Editing a nanobody against a GIY-YIG domain-containing protein

A methionine on a target helix lay at the heart of the modelled site, offering the binder both a nonpolar side chain to rest against and a backbone to hydrogen-bond with. The target was a GIY-YIG domain-containing protein from Sediminibacterium sp. KACHI17, and the binder was a nanobody. All structures and binding effects described here were computed, not measured.

Target sequence: MAYYVYIIQSLSDNSFYKGFTESPLQRLAQHNNKESNFTSKKTPWKLVYVEELVSEKEALIREKNLKKAMVERIESLIMHPKNIINHFQ

Starting nanobody: QVQLQESGGGLVQAGGSLRLSCAASGSISDIQGMGWYRQAPGKLRELVAAITKSGYIDYADSVKGRFTISRDNAKNTVYLQMNSLKAEDTAVYYCNAPAFGGVLLQRYWGQGTQVTVSS

Predicted complex (target, then binder):
Amino acid sequence: MAYYVYIIQSLSDNSFYKGFTESPLQRLAQHNNKESNFTSKKTPWKLVYVEELVSEKEALIREKNLKKAMVERIESLIMHPKNIINHFQ
Amino acid sequence: QVQLQESGGGLVQAGGSLRLSCAASGSISDIQGMGWYRQAPGKLRELVAAITKSGYIDYADSVKGRFTISRDNAKNTVYLQMNSLKAEDTAVYYCNAPAFGGVLLQRYWGQGTQVTVSS
């Protein structure tokens, strides 16, 4: 079972949201269908970053660290080779 | 759809300079950043320099102080000025641009341009 941390960006105000999931595309669709209270006011969202982790525990740790990241770090991650977003075409 | 065209590669003596260009065309309004990667024979592709959508610039440690990335937004072009070239800079240099195709970010690549630094 694969675990992913992800970052989505709001098309309405360019803000970022960070989470983890077993299914990045399904989770993105849930956000855009307003199935999450926190993100429903800023739809639509776009997926900008995906990173695979070996366990749920490691995904939670990574998610916590990403939530502390400044915007310039997030923008650098989007460019980084560890971003496997192309695997989710 | 984004297309990236590199130019400016070639053969240069150590200590010399080259300027690479990467022009973007197609659906360019969706571009979120542009950068340069390089790959030497038998090695993994590595990030050299990137400029993000907001203008933040990141360099690999091995090129800091020698290479400069810049962007001309009117021409949708990024440049890599490479000074004080060394033999270890020999590689194929690839332009890269993440851009949206709908709600998913896609990474677009150029065909690559060869840089060869002779001693």
């Amino acid at each position: 079972m694969a675990y992913y941390v992800y970052i989505i960006q709001s098309l309405s105000d360019n803000s970022f949201y960070k989470g983890f999931t077993e299914s990045p595309l399904q989770r993105l669709a849930q956000h855009n269908n307003k199935e999450s209270n926190f993100t429903s006011k800023k739809t639509p969202w776009k997926l900008v970053y995906v990173e695979e982790l070996v366990s749920e525990k490691e995904a939670l740790i990574r998610e916590k660290n990403l939530k502390k990241a400044m915007v310039e770090r997030i923008e650098s991650l989007i460019m980084h080779p560890k971003n496997i977003i192309n695997h989710f075409q | 759809q984004v297309q990236l065209q590199e130019s400016g590669g070639g053969l240069v003596q150590a200590g010399g300079s080259l300027r690479l260009s990467c022009a973007a065309s197609g659906s360019i309004s969706d571009i979120q950043g542009m950068g340069w990667y390089r790959q030497a024979p038998g090695k993994l592709r590595e990030l050299v320099a990137a400029i993000t959508k907001s203008g933040y610039i990141d360099y690999a440690d091995s090129v800091k102080g020698r290479f400069t990335i810049s962007r001309d937004n009117a021409k949708n072009t990024v440049y890599l000025q490479m000074n004080s070239l060394k033999a270890e800079d020999t590689a194929v240099y690839y332009c890269n641009a993440p851009a949206f195709g709908g709600v998913l970010l896609q990474r677009y690549w150029g065909q690559g341009t060869q840089v060869t630094v002779s001693s």

Numbering runs sequentially along each chain, without an antibody scheme. The methionine, target M79, met binder Y37 from the framework, A50 from CDR2, and P98 and R107 from CDR3. Binder T52 and S54 hydrogen-bonded to target E75, while binder V103 and L105 paired backbone to backbone with target L47 in a strand. Each candidate was made from, and compared with, the best design so far, called the baseline.

Candidate 1. Together, P98V, L105V and R107I seemed to hurt predicted binding. In the baseline, binder P98 lay against target I78 and M79, binder L105 against target V48 and I85, and binder R107 hydrogen-bonded to the backbone of target I78 and M79. Isoleucine cannot make side-chain hydrogen bonds, a plausible cost, but the candidate gave no reliable structure in which to check this.

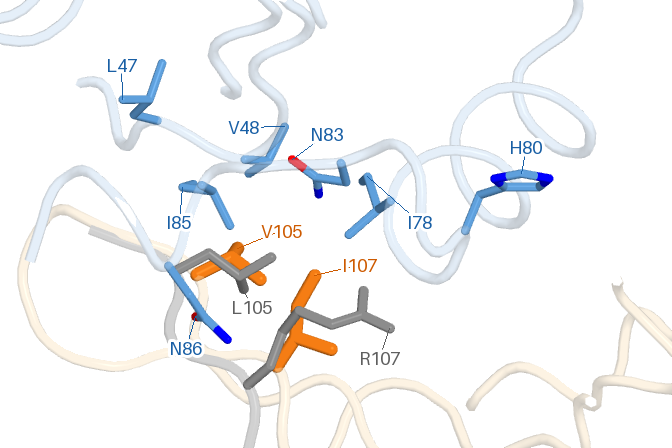
Binder edits R107I and L105V near target L47, V48, I78 and N86, with old side chains gray, new ones orange and target residues blue. Here and below, any dashes link polar atoms that lie close in one sampled model; the text goes by what most predictions agree on, which may be fewer bonds.

Candidate 2. With T52K, P98V and L105V in place, computed binding was weaker than for the baseline. The binder lost the threonine hydroxyl that had bonded to target E75, and lysine's opposite charge to that glutamate did not rescue the combination. Its placement on the target was uncertain, and no single edit could be blamed.

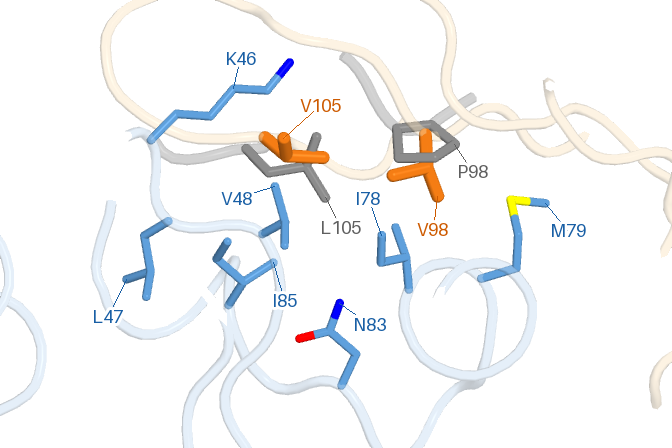
Binder edits L105V and P98V with target V48, I78, M79 and I85.

Candidate 3. For the binder carrying S54R and L105I, predicted association was on par with the baseline. Binder R54 replaced a hydrogen bond to target E75 with a salt bridge, and I105 kept the leucine's contacts. Elsewhere, binder L104 reached target Q89, while binder R107 lost its bond to target I78. Exposed salt bridges often gain little over contact with water, which may have applied here. Neither edit was kept.

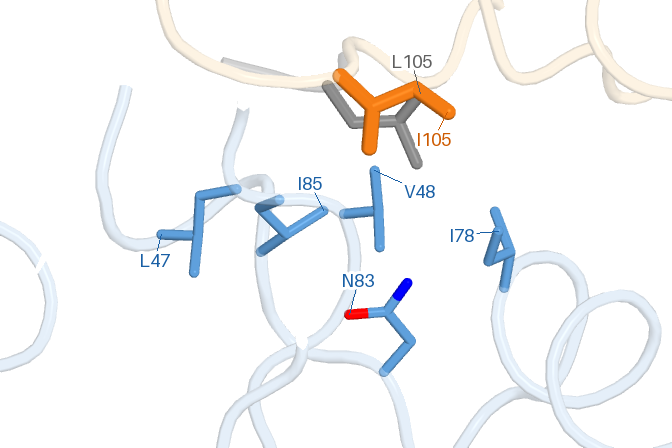
Binder edit L105I beside target L47, V48 and I85.

Candidate 4. The S54M and P98S variant looked like a worse binder than the baseline in the modelling. One edit removed a hydroxyl partner of target E75, and the other put a polar group where proline had met nonpolar target I78 and M79. Either mismatch could have mattered, though no dependable complex emerged.

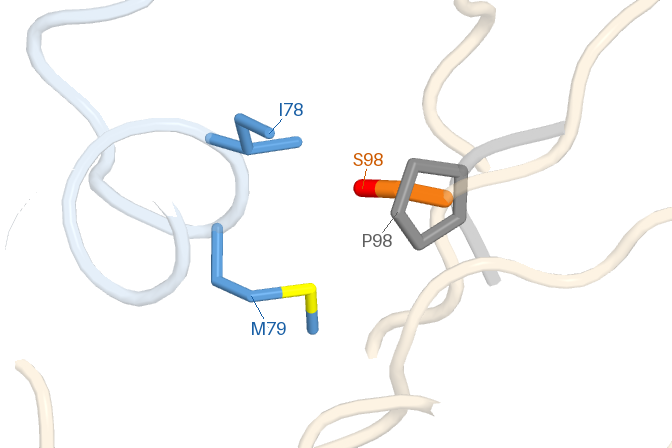
Binder edit P98S beside target I78 and M79.

Candidate 5. When V103L and Q106R were made, predicted binding went up. Binder L103 kept the backbone bond to target L47 but lost valine's contact with target L28, and binder R106 only grazed target Q89, to which glutamine had hydrogen-bonded. Binder R107 exchanged a bond to the backbone of target I78 for one to N83. These contacts did not readily explain the gain. This candidate became the baseline.

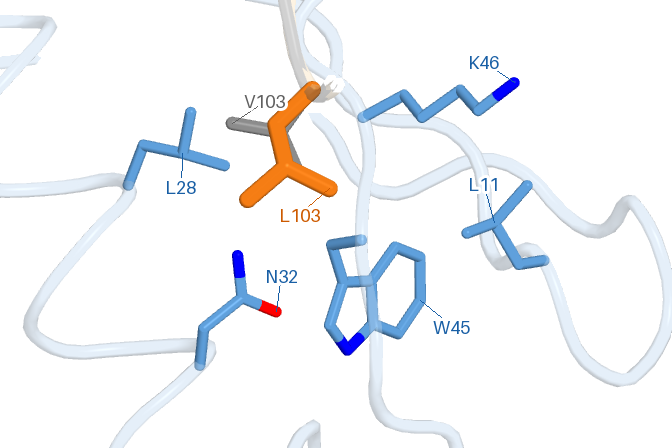
Binder edit V103L with target L28, N32, W45 and K46.

Candidate 6. Taken as a pair, L104F and R107S appeared to disfavor modelled binding. Binder L104 had rested on target L25 and L47, while binder R107 had bonded to the backbone of target M79, H80 and N83. Serine is too short to span those groups, and phenylalanine may have fitted poorly, but the new arrangement could not be established.

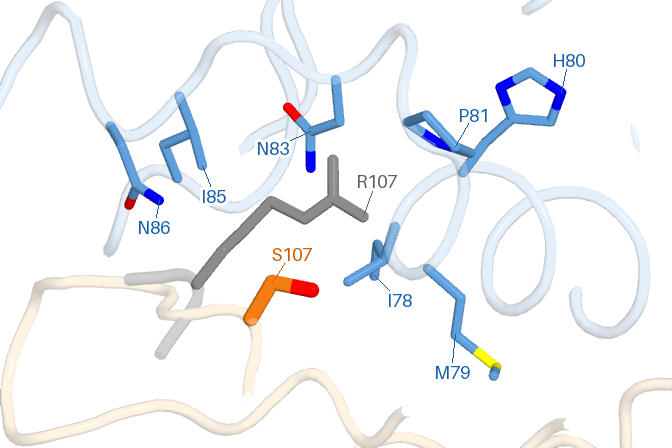
Binder edit R107S with target M79, H80, N83 and N86.

Candidate 7. The edits T52I and R107S seemed to impair computed binding. Binder I52 gave up the hydrogen bond to target E75 and leaned on M79 instead. Binder S107 retained only its backbone bond to target N86, losing arginine's side-chain network. New packing elsewhere, including binder N96 against target M79, apparently did not repay the lost polar contacts.

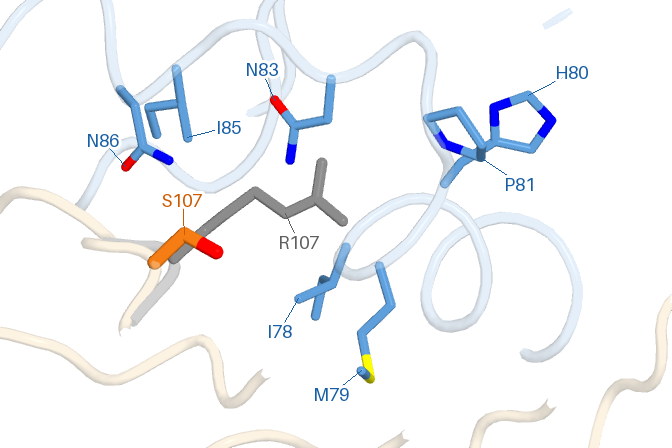
Binder edit R107S near target H80, P81, N83 and I85.

Candidate 8. With L104G, L105I and R106H in place, binding was predicted to be weaker than for the baseline. Glycine removed the side chain that had covered target L25 and L47, and may have loosened the binder's paired backbone. No trustworthy structure was obtained, although L105I had already appeared in a neutral candidate, making it a less likely cause.

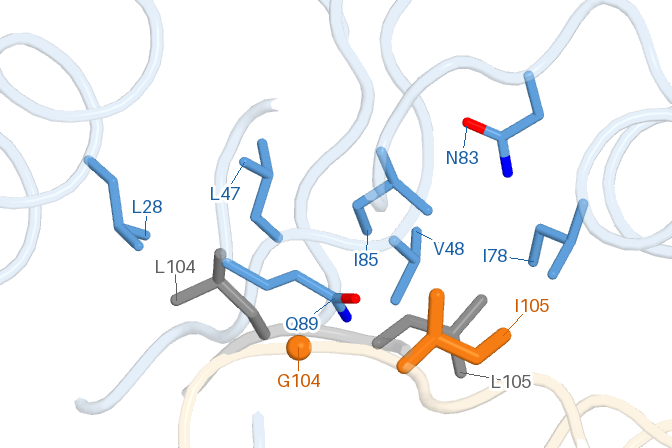
Binder edits L105I and L104G with target L28, L47, V48 and I85.

Candidate 9. For the binder carrying G33L, F100L and L104I, modelled association was strongly disfavored relative to the baseline. The edits added bulk at binder G33, close to target M79, removed the aromatic ring lying on target K46 and V48, and reshaped the side chain facing target L25 and L47. The binder could not be placed with confidence, and the three effects could not be separated.

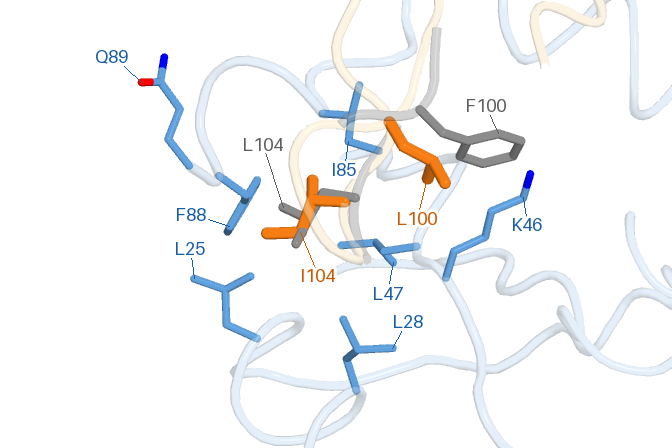
Binder edits L104I and F100L with target L25, K46, L47 and I85.

Candidate 10. The Y56F variant was predicted to be neither a better nor a worse binder than the baseline. Binder Y56 had only brushed target S76, whereas F56 lay against target E72. The tyrosine hydroxyl therefore seemed to contribute little in this setting. The baseline kept Y56.

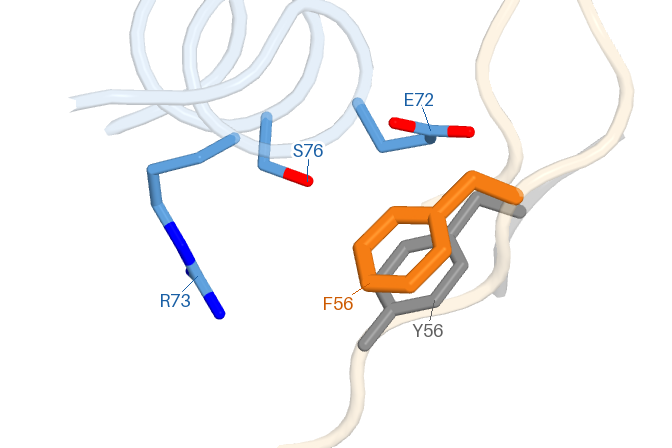
Binder edit Y56F beside target E72, R73 and S76.

Candidate 11. When L104I was made alone, predicted binding rose sharply. Isoleucine preserved the contacts with target L25 and L47 and added I85, while binder Y56 settled against target E75. Side chains branched at the beta carbon favor an extended backbone, so isoleucine may have suited both the strand pairing and the nonpolar patch. The edit joined the baseline, and suspicion for candidate 9 shifted to G33L or F100L.

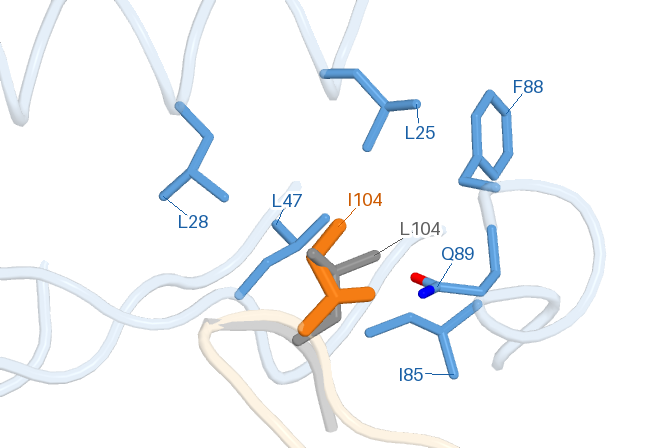
Binder edit L104I among target L25, L47, I85 and F88.

Candidate 12. Taken on its own, G33S appeared to disfavor computed binding greatly. Serine pressed on target M79, which glycine had scarcely reached, and binder N96 met M79 too. However, the binder's framework L47 lost contact with target P81, and binder Y56 with target E75. Even a small side chain here may have shifted how the nanobody sat, a reading also consistent with G33L.

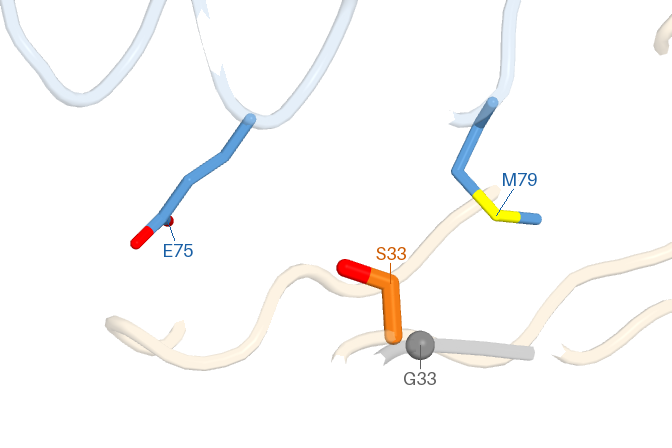
Binder edit G33S beside target E75 and M79.

Candidate 13. The edit Q32Y seemed to weaken predicted binding. Binder Q32 had made only marginal contact with target Q9, whereas tyrosine hydrogen-bonded to it and lay against target I78. Binder Y56 lost its contact with target E75. The larger ring may have carried a cost elsewhere, since its own contacts did not explain the decline.

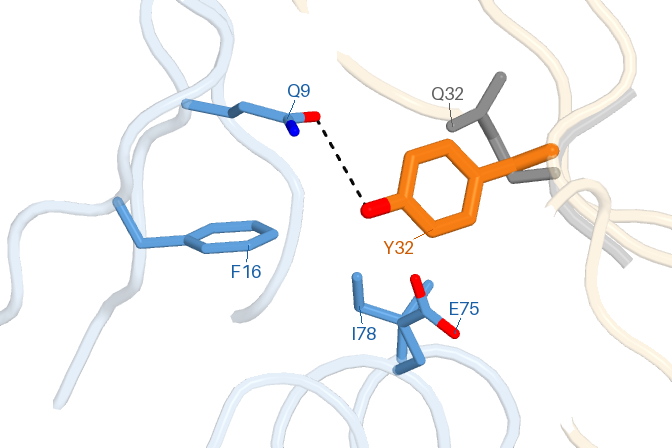
Binder edit Q32Y with target Q9, F16, E75 and I78.

Candidate 14. With T52N and D58E in place, modelled binding was far weaker than for the baseline. Binder N52 still hydrogen-bonded to target E75, and binder E58 gained a bond to target S76, which aspartate had only skimmed. Binder Y56 again parted from target E75, but these modest changes left the size of the drop unexplained.

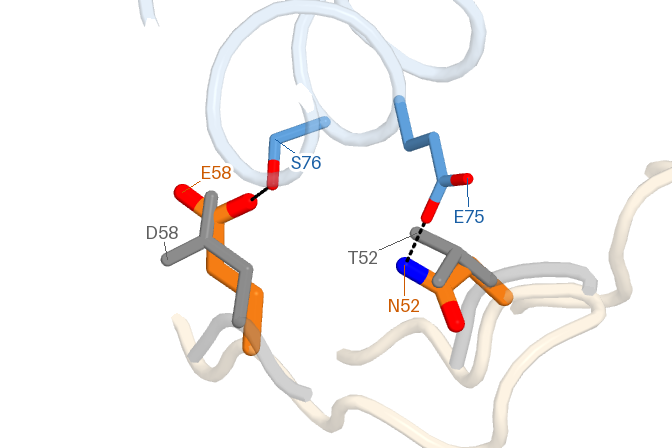
Binder edits T52N and D58E beside target E75 and S76.

Candidate 15. For the binder carrying S54H and P98A, predicted association was favored over the baseline. Histidine kept a hydrogen bond to target E75 and added packing that serine had lacked. Alanine largely withdrew from target I78 and M79, while binder L105 gained contact with I78. Fuller coverage of the glutamate or a resettled CDR3 could have been responsible. Both edits were carried forward.

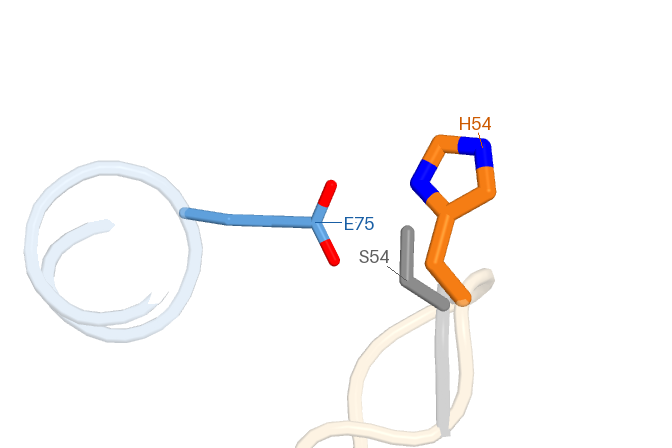
Binder edit S54H beside target E75.

Candidate 16. The D58T, G101P and I104V variant looked like a better binder than the baseline in the prediction. Binder position 58 stayed peripheral, grazing target S76 instead of R73, and position 101 had no steady contact before or after. Binder V104 kept target L47 and I85 but lost L25, and binder Q32 reached target I78. Proline may have stiffened CDR3 while valine preserved beta branching, but the contacts gave no clear cause. All three edits were kept.

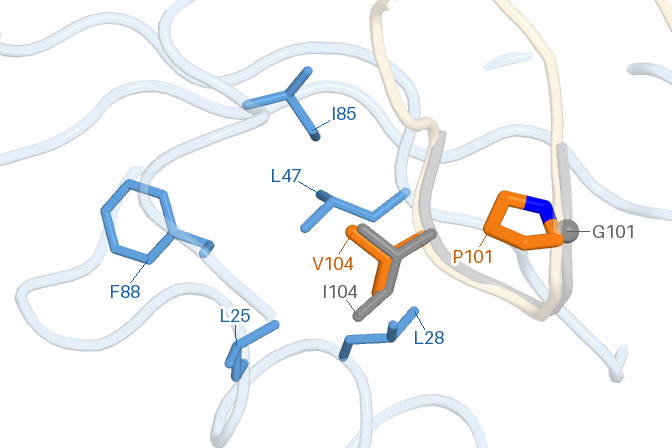
Binder edits I104V and G101P with target L25, L47 and I85.

Candidate 16 was the best design overall and was predicted to bind far better than the starting nanobody. It carried S54H, D58T, P98A, G101P, V103L, L104V and Q106R, and its interface was modelled with confidence.

Final nanobody: QVQLQESGGGLVQAGGSLRLSCAASGSISDIQGMGWYRQAPGKLRELVAAITKHGYITYADSVKGRFTISRDNAKNTVYLQMNSLKAEDTAVYYCNAAAFPGLVLRRYWGQGTQVTVSS

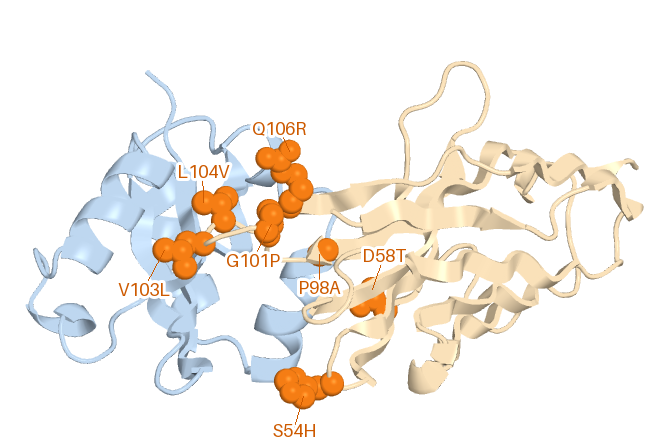
The whole final complex, with the target pale blue, the binder pale orange and side chains that differ from the start as orange spheres.

The predictions favored a binder that surrounded target M79 with Y37, A50, N96 and R107, and paired its backbone at positions 103 and 105 with target L47. Along that strand they favored nonpolar side chains: binder F100 and L105 stayed, and position 104 did best with beta-branched isoleucine or valine, L104I being the only gain traced to a single edit. Arginine at binder 107 supplied long-reaching hydrogen bonds to the target backbone, while threonine at 52 and histidine at 54 suited target E75, although these positions were varied only in combinations.

The predictions argued most directly against adding a side chain at binder G33 or placing tyrosine at 32. Less directly, they argued against replacing binder T52 or R107, putting valine or serine at 98, or putting glycine or phenylalanine at 104.